How does a small helical protein grip a surface where greasy side chains sit right beside charged ones? This site on interleukin-4 from Clupeocephala, a group of bony fishes, poses that problem: covering hydrocarbon is favorable, but taking water away from a charge is costly unless a partner replaces it.

Target sequence: MRTFLLLVLTLVPVSESKLKIDEILLMEIIQSVNGILNGKGEKMDLDQFIPDIYETGHYSKKTLCQAGMALKGKIPSRSHLQRQLNAYAAYTGTGNCSVSTSGECTMKEFLEKTKACCHYLYSAQRT

Starting binder, a 63-residue minibinder: QFKNLSDEEKESIYNQLYIIFRYFMHQIKEAMVSDEESEEFFEEFEEEAYEEFEEFAEEFLNQ

The predicted pose of the binder on its target:
């Protein structure tokens, strides 16, 4: 398996990507959320409640890290969405993503706001 | 010694591997996809590659 990683790293052409890795991760989160909301992707109980981390309307890398924390235990740890949020938080180096809100929202509302946060962050990084 | 990682250390290493995996999948997508047929082929390839990646990561982190 170590040989596989070395082979992949040596066989991939050295060329500039059109997108940086954090932009790729944001797009993938958006796609996973869209798939869940369409019913074509991962299945999820959209009516369950989750902490409303977006209640202040503030979107940031920290807010997405908190989104990944809020989802833990509510969706499978190996789900694409959970993996993508964990990876984004790890890449951006965000510390202390603890969730401390007084309110809740539905999972549907949470996912819609998570997508909006990703769009905002994607736009901000391309400046 | 190197095989007795804490859960937190395993999660950190997994995330690094996952980031590398997604970067390569994106590069392959850009090289392969030019129309709807090739996009559908890539999506099937990617799901198979993801399953293989998960098996690799589990073996690597639990060795």
């Amino acid at each position: 398996m170590r040989t596989f990683l070395l082979l992949v790293l040596t066989l991939v052409p050295v060329s500039e990507s059109k997108l940086k890795i954090d932009e790729i991760l944001l797009m993938e989160i958006i796609q996973s959320v869209n798939g869940i909301l369409n019913g074509k992707g991962e299945k999820m109980d959209l009516d369950q409640f989750i902490p409303d981390i977006y209640e202040t309307g503030h979107y940031s890398k920290k807010t997405l890290c908190q989104a990944g924390m809020a989802l833990k235990g509510k969706i499978p740890s190996r789900s694409h969405l959970q993996r993508q949020l964990n990876a984004y938080a790890a890449y951006t180096g965000t510390g202390n993503c603890s969730v401390s809100t007084s309110g809740e929202c539905t999972m549907k509302e949470f996912l819609e706001k998570t997508k909006a946060c990703c769009h905002y962050l994607y736009s901000a990084q391309r400046t | 010694q190197f095989k007795n990682l804490s859960d937190e250390e395993k999660e950190s290493i997994y995330n690094q591997l996952y980031i590398i995996f997604r970067y390569f999948m994106h590069q392959i997508k850009e090289a392969m996809v030019s129309d709807e047929e090739s996009e559908e082929f890539f999506e099937e390839f990617e799901e198979e590659a993801y399953e293989e990646f998960e098996e690799f990561a589990e073996e690597f982190l639990n060795q």

Every structure and binding outcome here is computed rather than measured. Each design is made from, and compared with, the best one so far, called the reference.

Q: The binder's F56, in helix 2, rests against the target's L5. Is binding predicted to be better with F to W at position 56?

A: Yes, better, and this design becomes the reference. The larger ring has no consistent target partner in this model, so the contacts don't explain the gain.

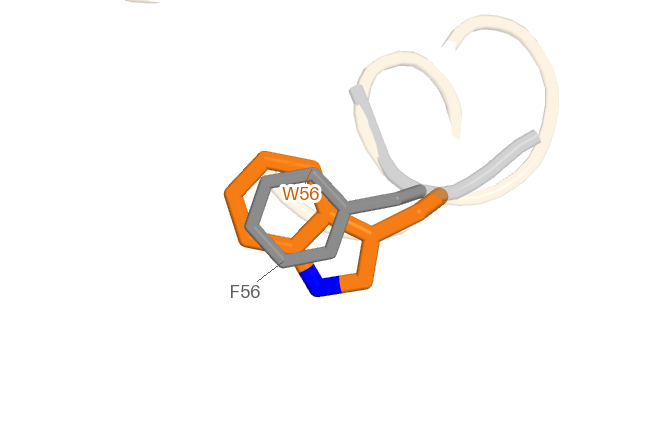
F to W at position 56, with the old side chain overlaid in gray and the new in orange; target residues, blue elsewhere, are too distant to appear. These views use one predicted model apiece and draw its polar contacts as dashes; the text goes by what most predictions agree on, which may be fewer bonds.

Q: E11, in the binder's helix 1, forms a salt bridge with the target's K72. Would we expect weaker binding from E to W at position 11?

A: Yes, much weaker binding is expected. The binder can no longer be placed reliably on the target. Losing the charge pair, adding bulk, or both could be responsible.

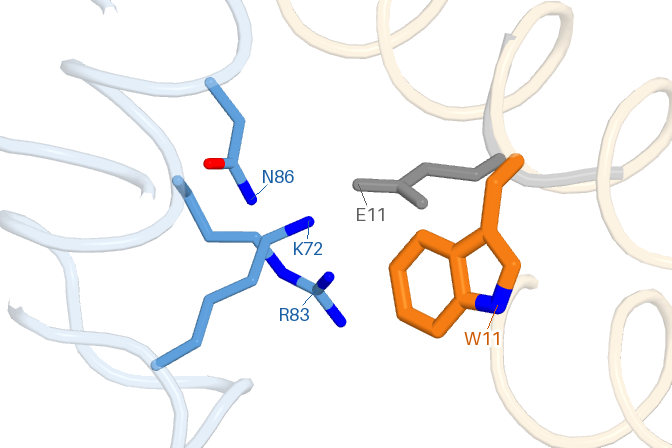
E to W at position 11, overlaid on the reference pose beside target K72, R83 and N86.

Q: Y18, in binder helix 1, lies against the target's R83, Q84 and A87. Which way, if any, does predicted binding move with Y to F at position 18?

A: Upward, and F18 joins the reference. The ring keeps the same neighbors and sheds only its hydroxyl, which suggests that this patch prefers a ring with no polar group to bury.

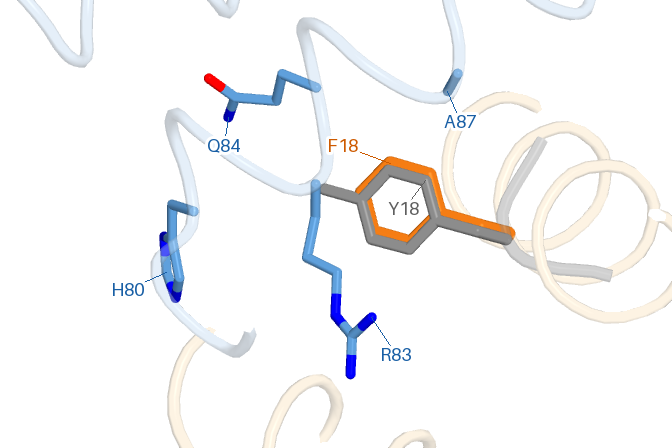
Y to F at position 18, with target H80, R83, Q84 and A87.

Q: The binder's E54, in helix 2, pairs its charge with the target's R83. Does E to M at position 54 improve modelled binding?

A: No, it is far worse. Methionine leans on target R78 and R83 but cannot balance their charge. Binder E11 and N15 pick up polar contacts with R83, while Y14 loses its hydrogen bond to it. The reshuffle apparently cannot replace the original salt bridge.

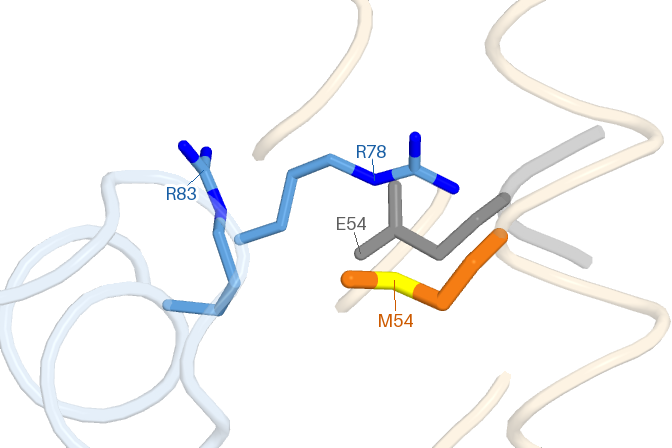
E to M at position 54, with target R78 and R83.

Q: E48, in binder helix 2, touches the target's M1. Should we anticipate weaker binding with E to I at position 48?

A: No, comparable binding is anticipated, and the reference stays. Isoleucine finds no lasting partner, while binder E52 meets target F4. The M1 contact looks dispensable.

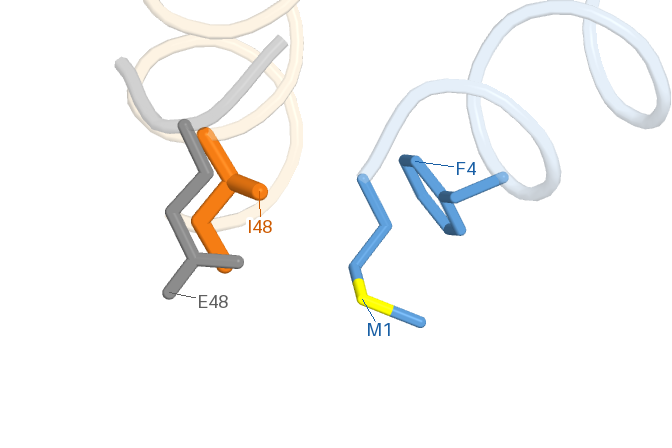
E to I at position 48, with target M1 and F4.

Q: The binder's H26, in helix 1, sits against the target's I24. What happens to predicted binding with H to M at position 26?

A: It drops sharply, and no dependable bound arrangement emerges. A flexible methionine may be a poor stand-in for histidine's flat ring and hydrogen-bonding nitrogens.

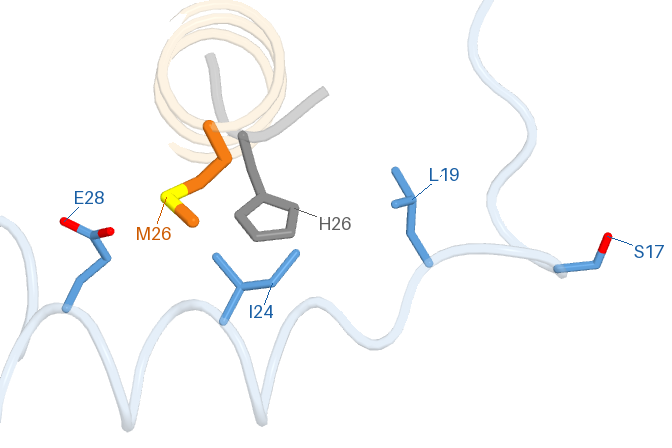
H to M at position 26, with target S17, L19, I24 and E28.

Q: Next door, binder Q27 touches and hydrogen-bonds to the target's S17. Is binding predicted to improve with Q to N at position 27?

A: No, it is about the same, so the reference keeps Q27. The shorter amide bonds to the backbone of target S15, while binder Y23 and H26 form hydrogen bonds with S17. This looks like an even trade.

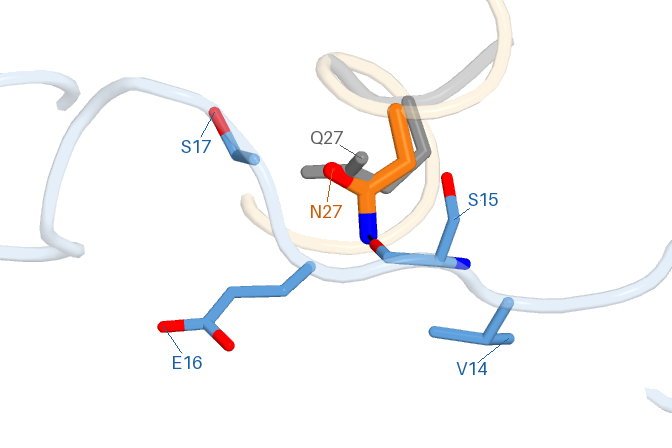
Q to N at position 27, with target V14, S15, E16 and S17.

Q: E59, in binder helix 2, has no regular partner on the target. Would we expect E to Q at position 59 to weaken binding?

A: No, similar binding is expected, and the reference is unchanged. Glutamine gains a hydrogen bond to target R2, perhaps worth little more than the bonds to water it replaces.

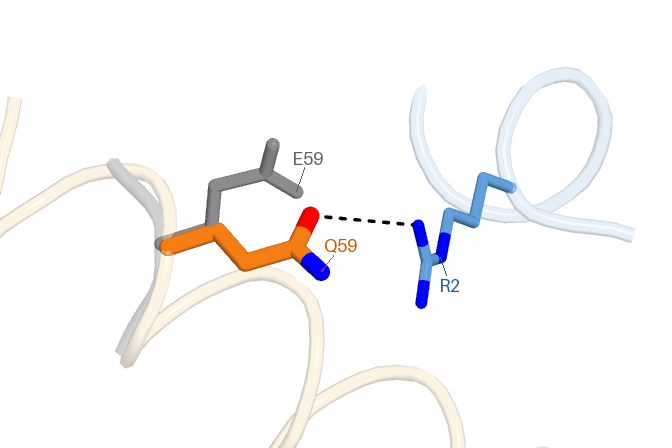
E to Q at position 59, with target R2.

Q: The binder's Y50, in helix 2, leans on the target's H80. In which direction, if any, does Y to A at position 50 shift computed binding?

A: Steeply downward. Alanine loses touch with the target, although binder E54 now nestles against target R83. The likely trouble is that a methyl group offers nothing in place of the ring's contact.

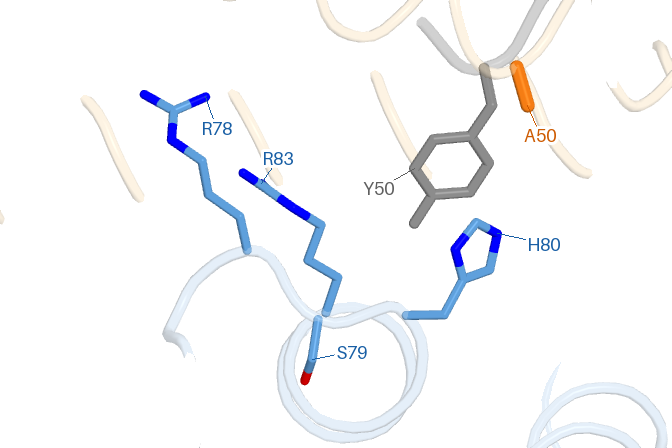
Y to A at position 50, with target R78, S79, H80 and R83.

Q: I28, in binder helix 1, makes no sustained target contact. Does I to N at position 28 give better predicted binding?

A: No, about the same, and the substitution is not kept. Asparagine doesn't engage the target either, which probably explains why the change in polarity matters so little.

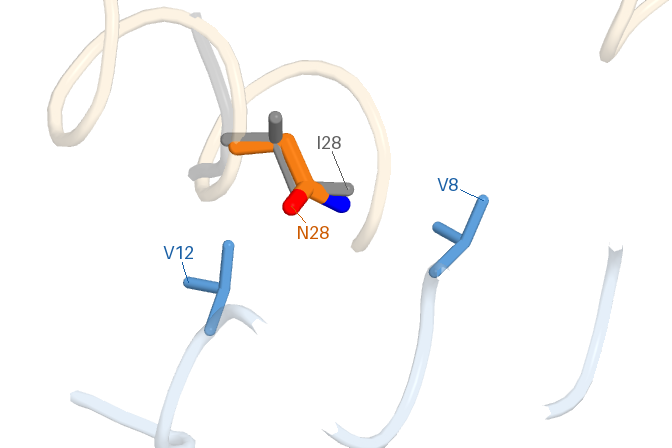
I to N at position 28, with target V8 and V12.

Q: Back at binder E11 and its salt bridge to target K72, should we anticipate weaker binding from E to R at position 11?

A: Yes, far weaker binding is anticipated, with no trustworthy placement of the binder. Arginine may repel the lysine. Since tryptophan also fares badly, the simplest reading is that the acid itself matters, though both replacements are also bigger.

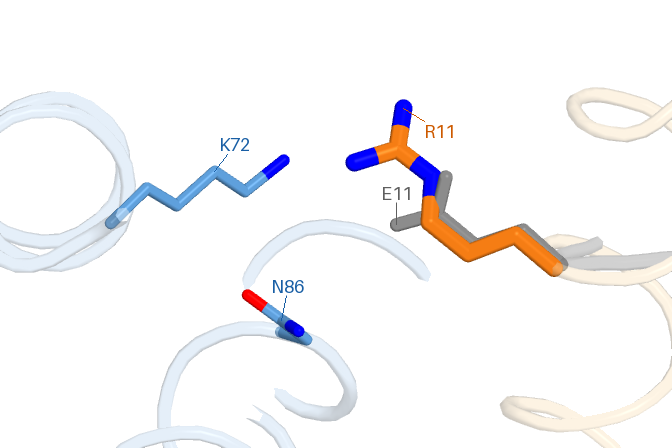
E to R at position 11, overlaid on the reference pose beside target K72 and N86.

Q: The binder's E30, in helix 1, only grazes the target's S17 and K18. How does predicted binding respond to E to S at position 30?

A: It declines. Serine holds no contact with the target. Glutamate may offer a useful attraction to K18, since opposite charges interact even without close packing.

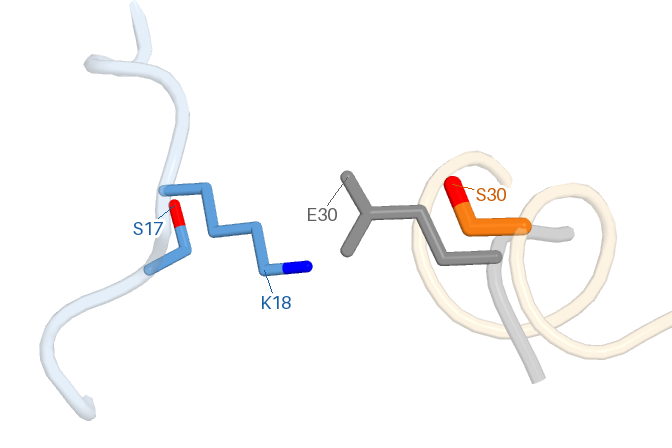
E to S at position 30, with target S17 and K18.

Q: In binder helix 1, I19 sits among target I21, A87 and Y91, and Y23 covers target S17, I21 and I24. In helix 2, F53 brushes target L5. Is modelled binding better with I to K at position 19, Y to F at position 23 and F to I at position 53 together?

A: No, far worse, and the binder's position becomes uncertain. Putting lysine's charge into a hydrophobic patch is a plausible cause, but none of these substitutions is tested alone.

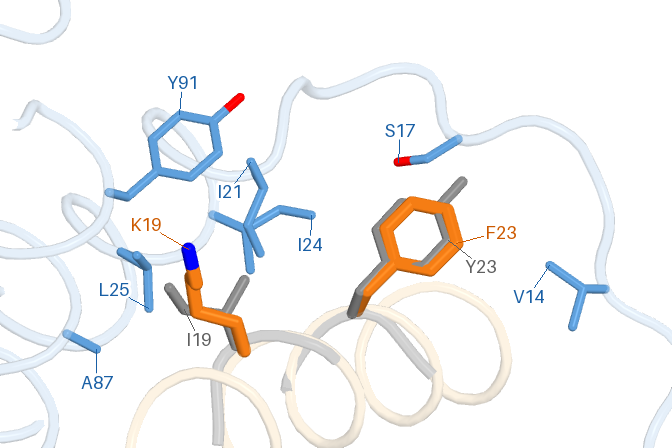
I to K at position 19 and Y to F at position 23, overlaid on the reference pose near target S17, I21, I24, A87 and Y91.

Q: Binder Q27 hydrogen-bonds to target S17, binder F45 in helix 2 has no settled partner, and binder Y50 touches target H80. Would we expect weaker binding on combining Q to N at position 27, F to Y at position 45 and Y to D at position 50?

A: No, better binding is expected, and all three enter the reference. D50 forms a salt bridge with target R83, Y45 meets target F4, and N27 just skims S17. Elsewhere in the binder, A49 and E52 also reach F4, H26 bonds to S17, and Y14 gives up its hydrogen bond to R83.

Unlike alanine, aspartate may repay the lost ring with a charge pair. Still, the gain belongs to the set: N27 alone makes little difference, and the other two are never separated.

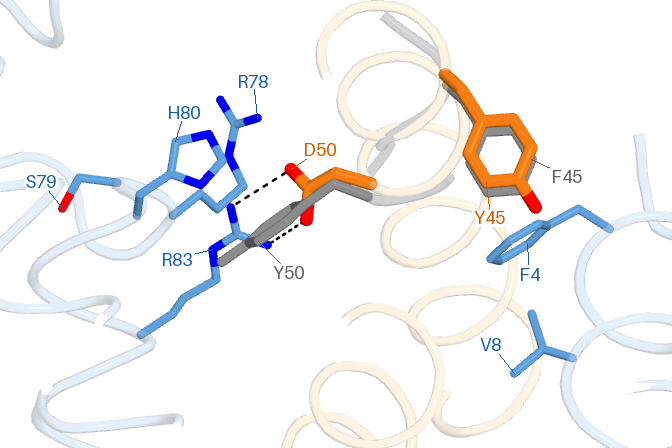
Y to D at position 50 and F to Y at position 45, with target F4, V8, R78, H80 and R83.

Q: F24, in binder helix 1, lies on the target's V8 and L9. Which way, if any, does F to I at position 24 move predicted binding?

A: Neither way, so F24 stays. Isoleucine lets go of those neighbors, while binder Y45 picks up target L7. Either the ring contributes little or the new contact offsets its loss.

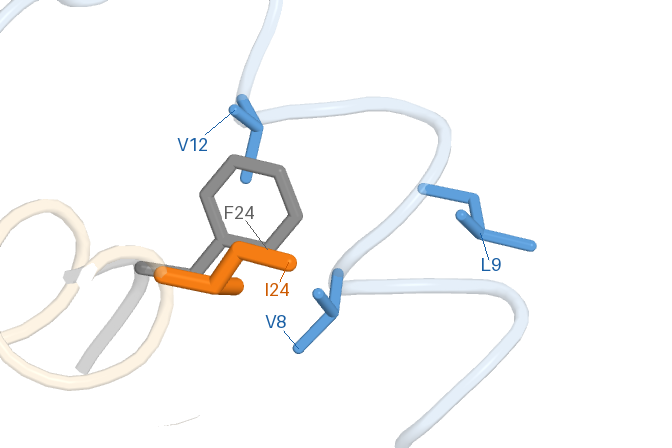
F to I at position 24, with target V8, L9 and V12.

Q: The binder's F42, in helix 2, has no persistent target contact. Does F to Y at position 42 improve computed binding?

A: No, it is about the same, and the reference stands. Tyrosine also stays unengaged. Binder H26, Y45 and E52 lose their respective links to target S17, F4 and M1, hinting that those links are not essential.

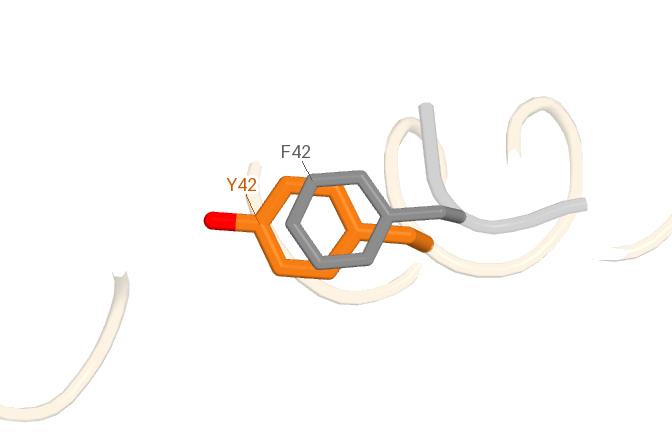
F to Y at position 42, with no target residue near enough to draw.

Q: Binder F18 rests on target R83, Q84 and A87, binder N27 skims target S17, and binder E54 lies against R83 in a salt bridge. Should we anticipate weaker binding with F to V at position 18, N to E at position 27 and E to Q at position 54?

A: Yes, much weaker binding is anticipated, and no convincing complex forms in the model. Taking both a ring and an acid away from R83 is a likely cause, consistent with the methionine result at position 54, but the individual effects are unresolved.

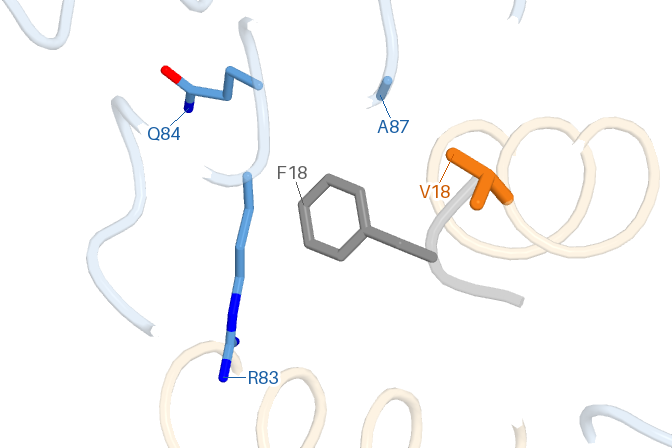
F to V at position 18, with target R83, Q84 and A87.

The best design overall carries F18, N27, Y45, D50 and W56. It is predicted to bind far better than the start, through a confidently modelled interface.

Final sequence: QFKNLSDEEKESIYNQLFIIFRYFMHNIKEAMVSDEESEEFFEEYEEEADEEFEEWAEEFLNQ

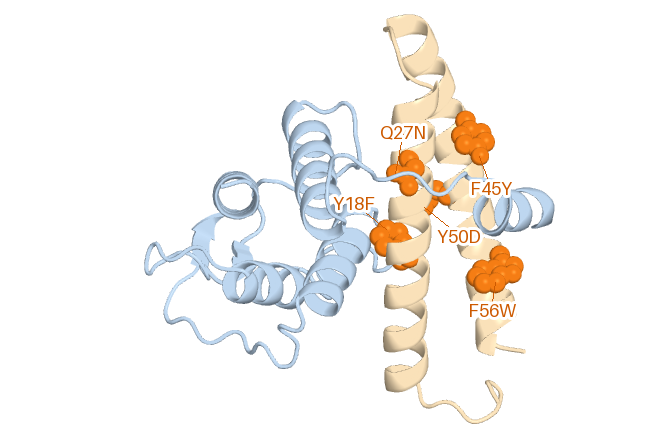
The final complex, with the target pale blue, the binder pale orange and side chains that differ from the start as orange spheres.

So what does this target want? The predictions favor acids facing its basic residues: binder E11 opposite K72, E54 and probably D50 around R83, and E30 near K18. They also favor a plain aromatic ring at binder position 18, against target R83, Q84 and A87, and histidine at 26, beside target I24. Tryptophan is preferred at 56, where it touches target L5 in the final model, though the reason is unclear.

Binder I19 and Y23 cover the hydrophobic patch around target I21, and binder R22 pairs with target E28, but none is tested individually. Binder positions 24, 27, 28, 42, 48 and 59 tolerate the single substitutions tried. The predictions argue against removing the acids at 11, 30 or 54, putting methionine at 26, or trimming position 50 without supplying a new interaction. More tentatively, they discourage a charge at 19 or losing the ring at 18.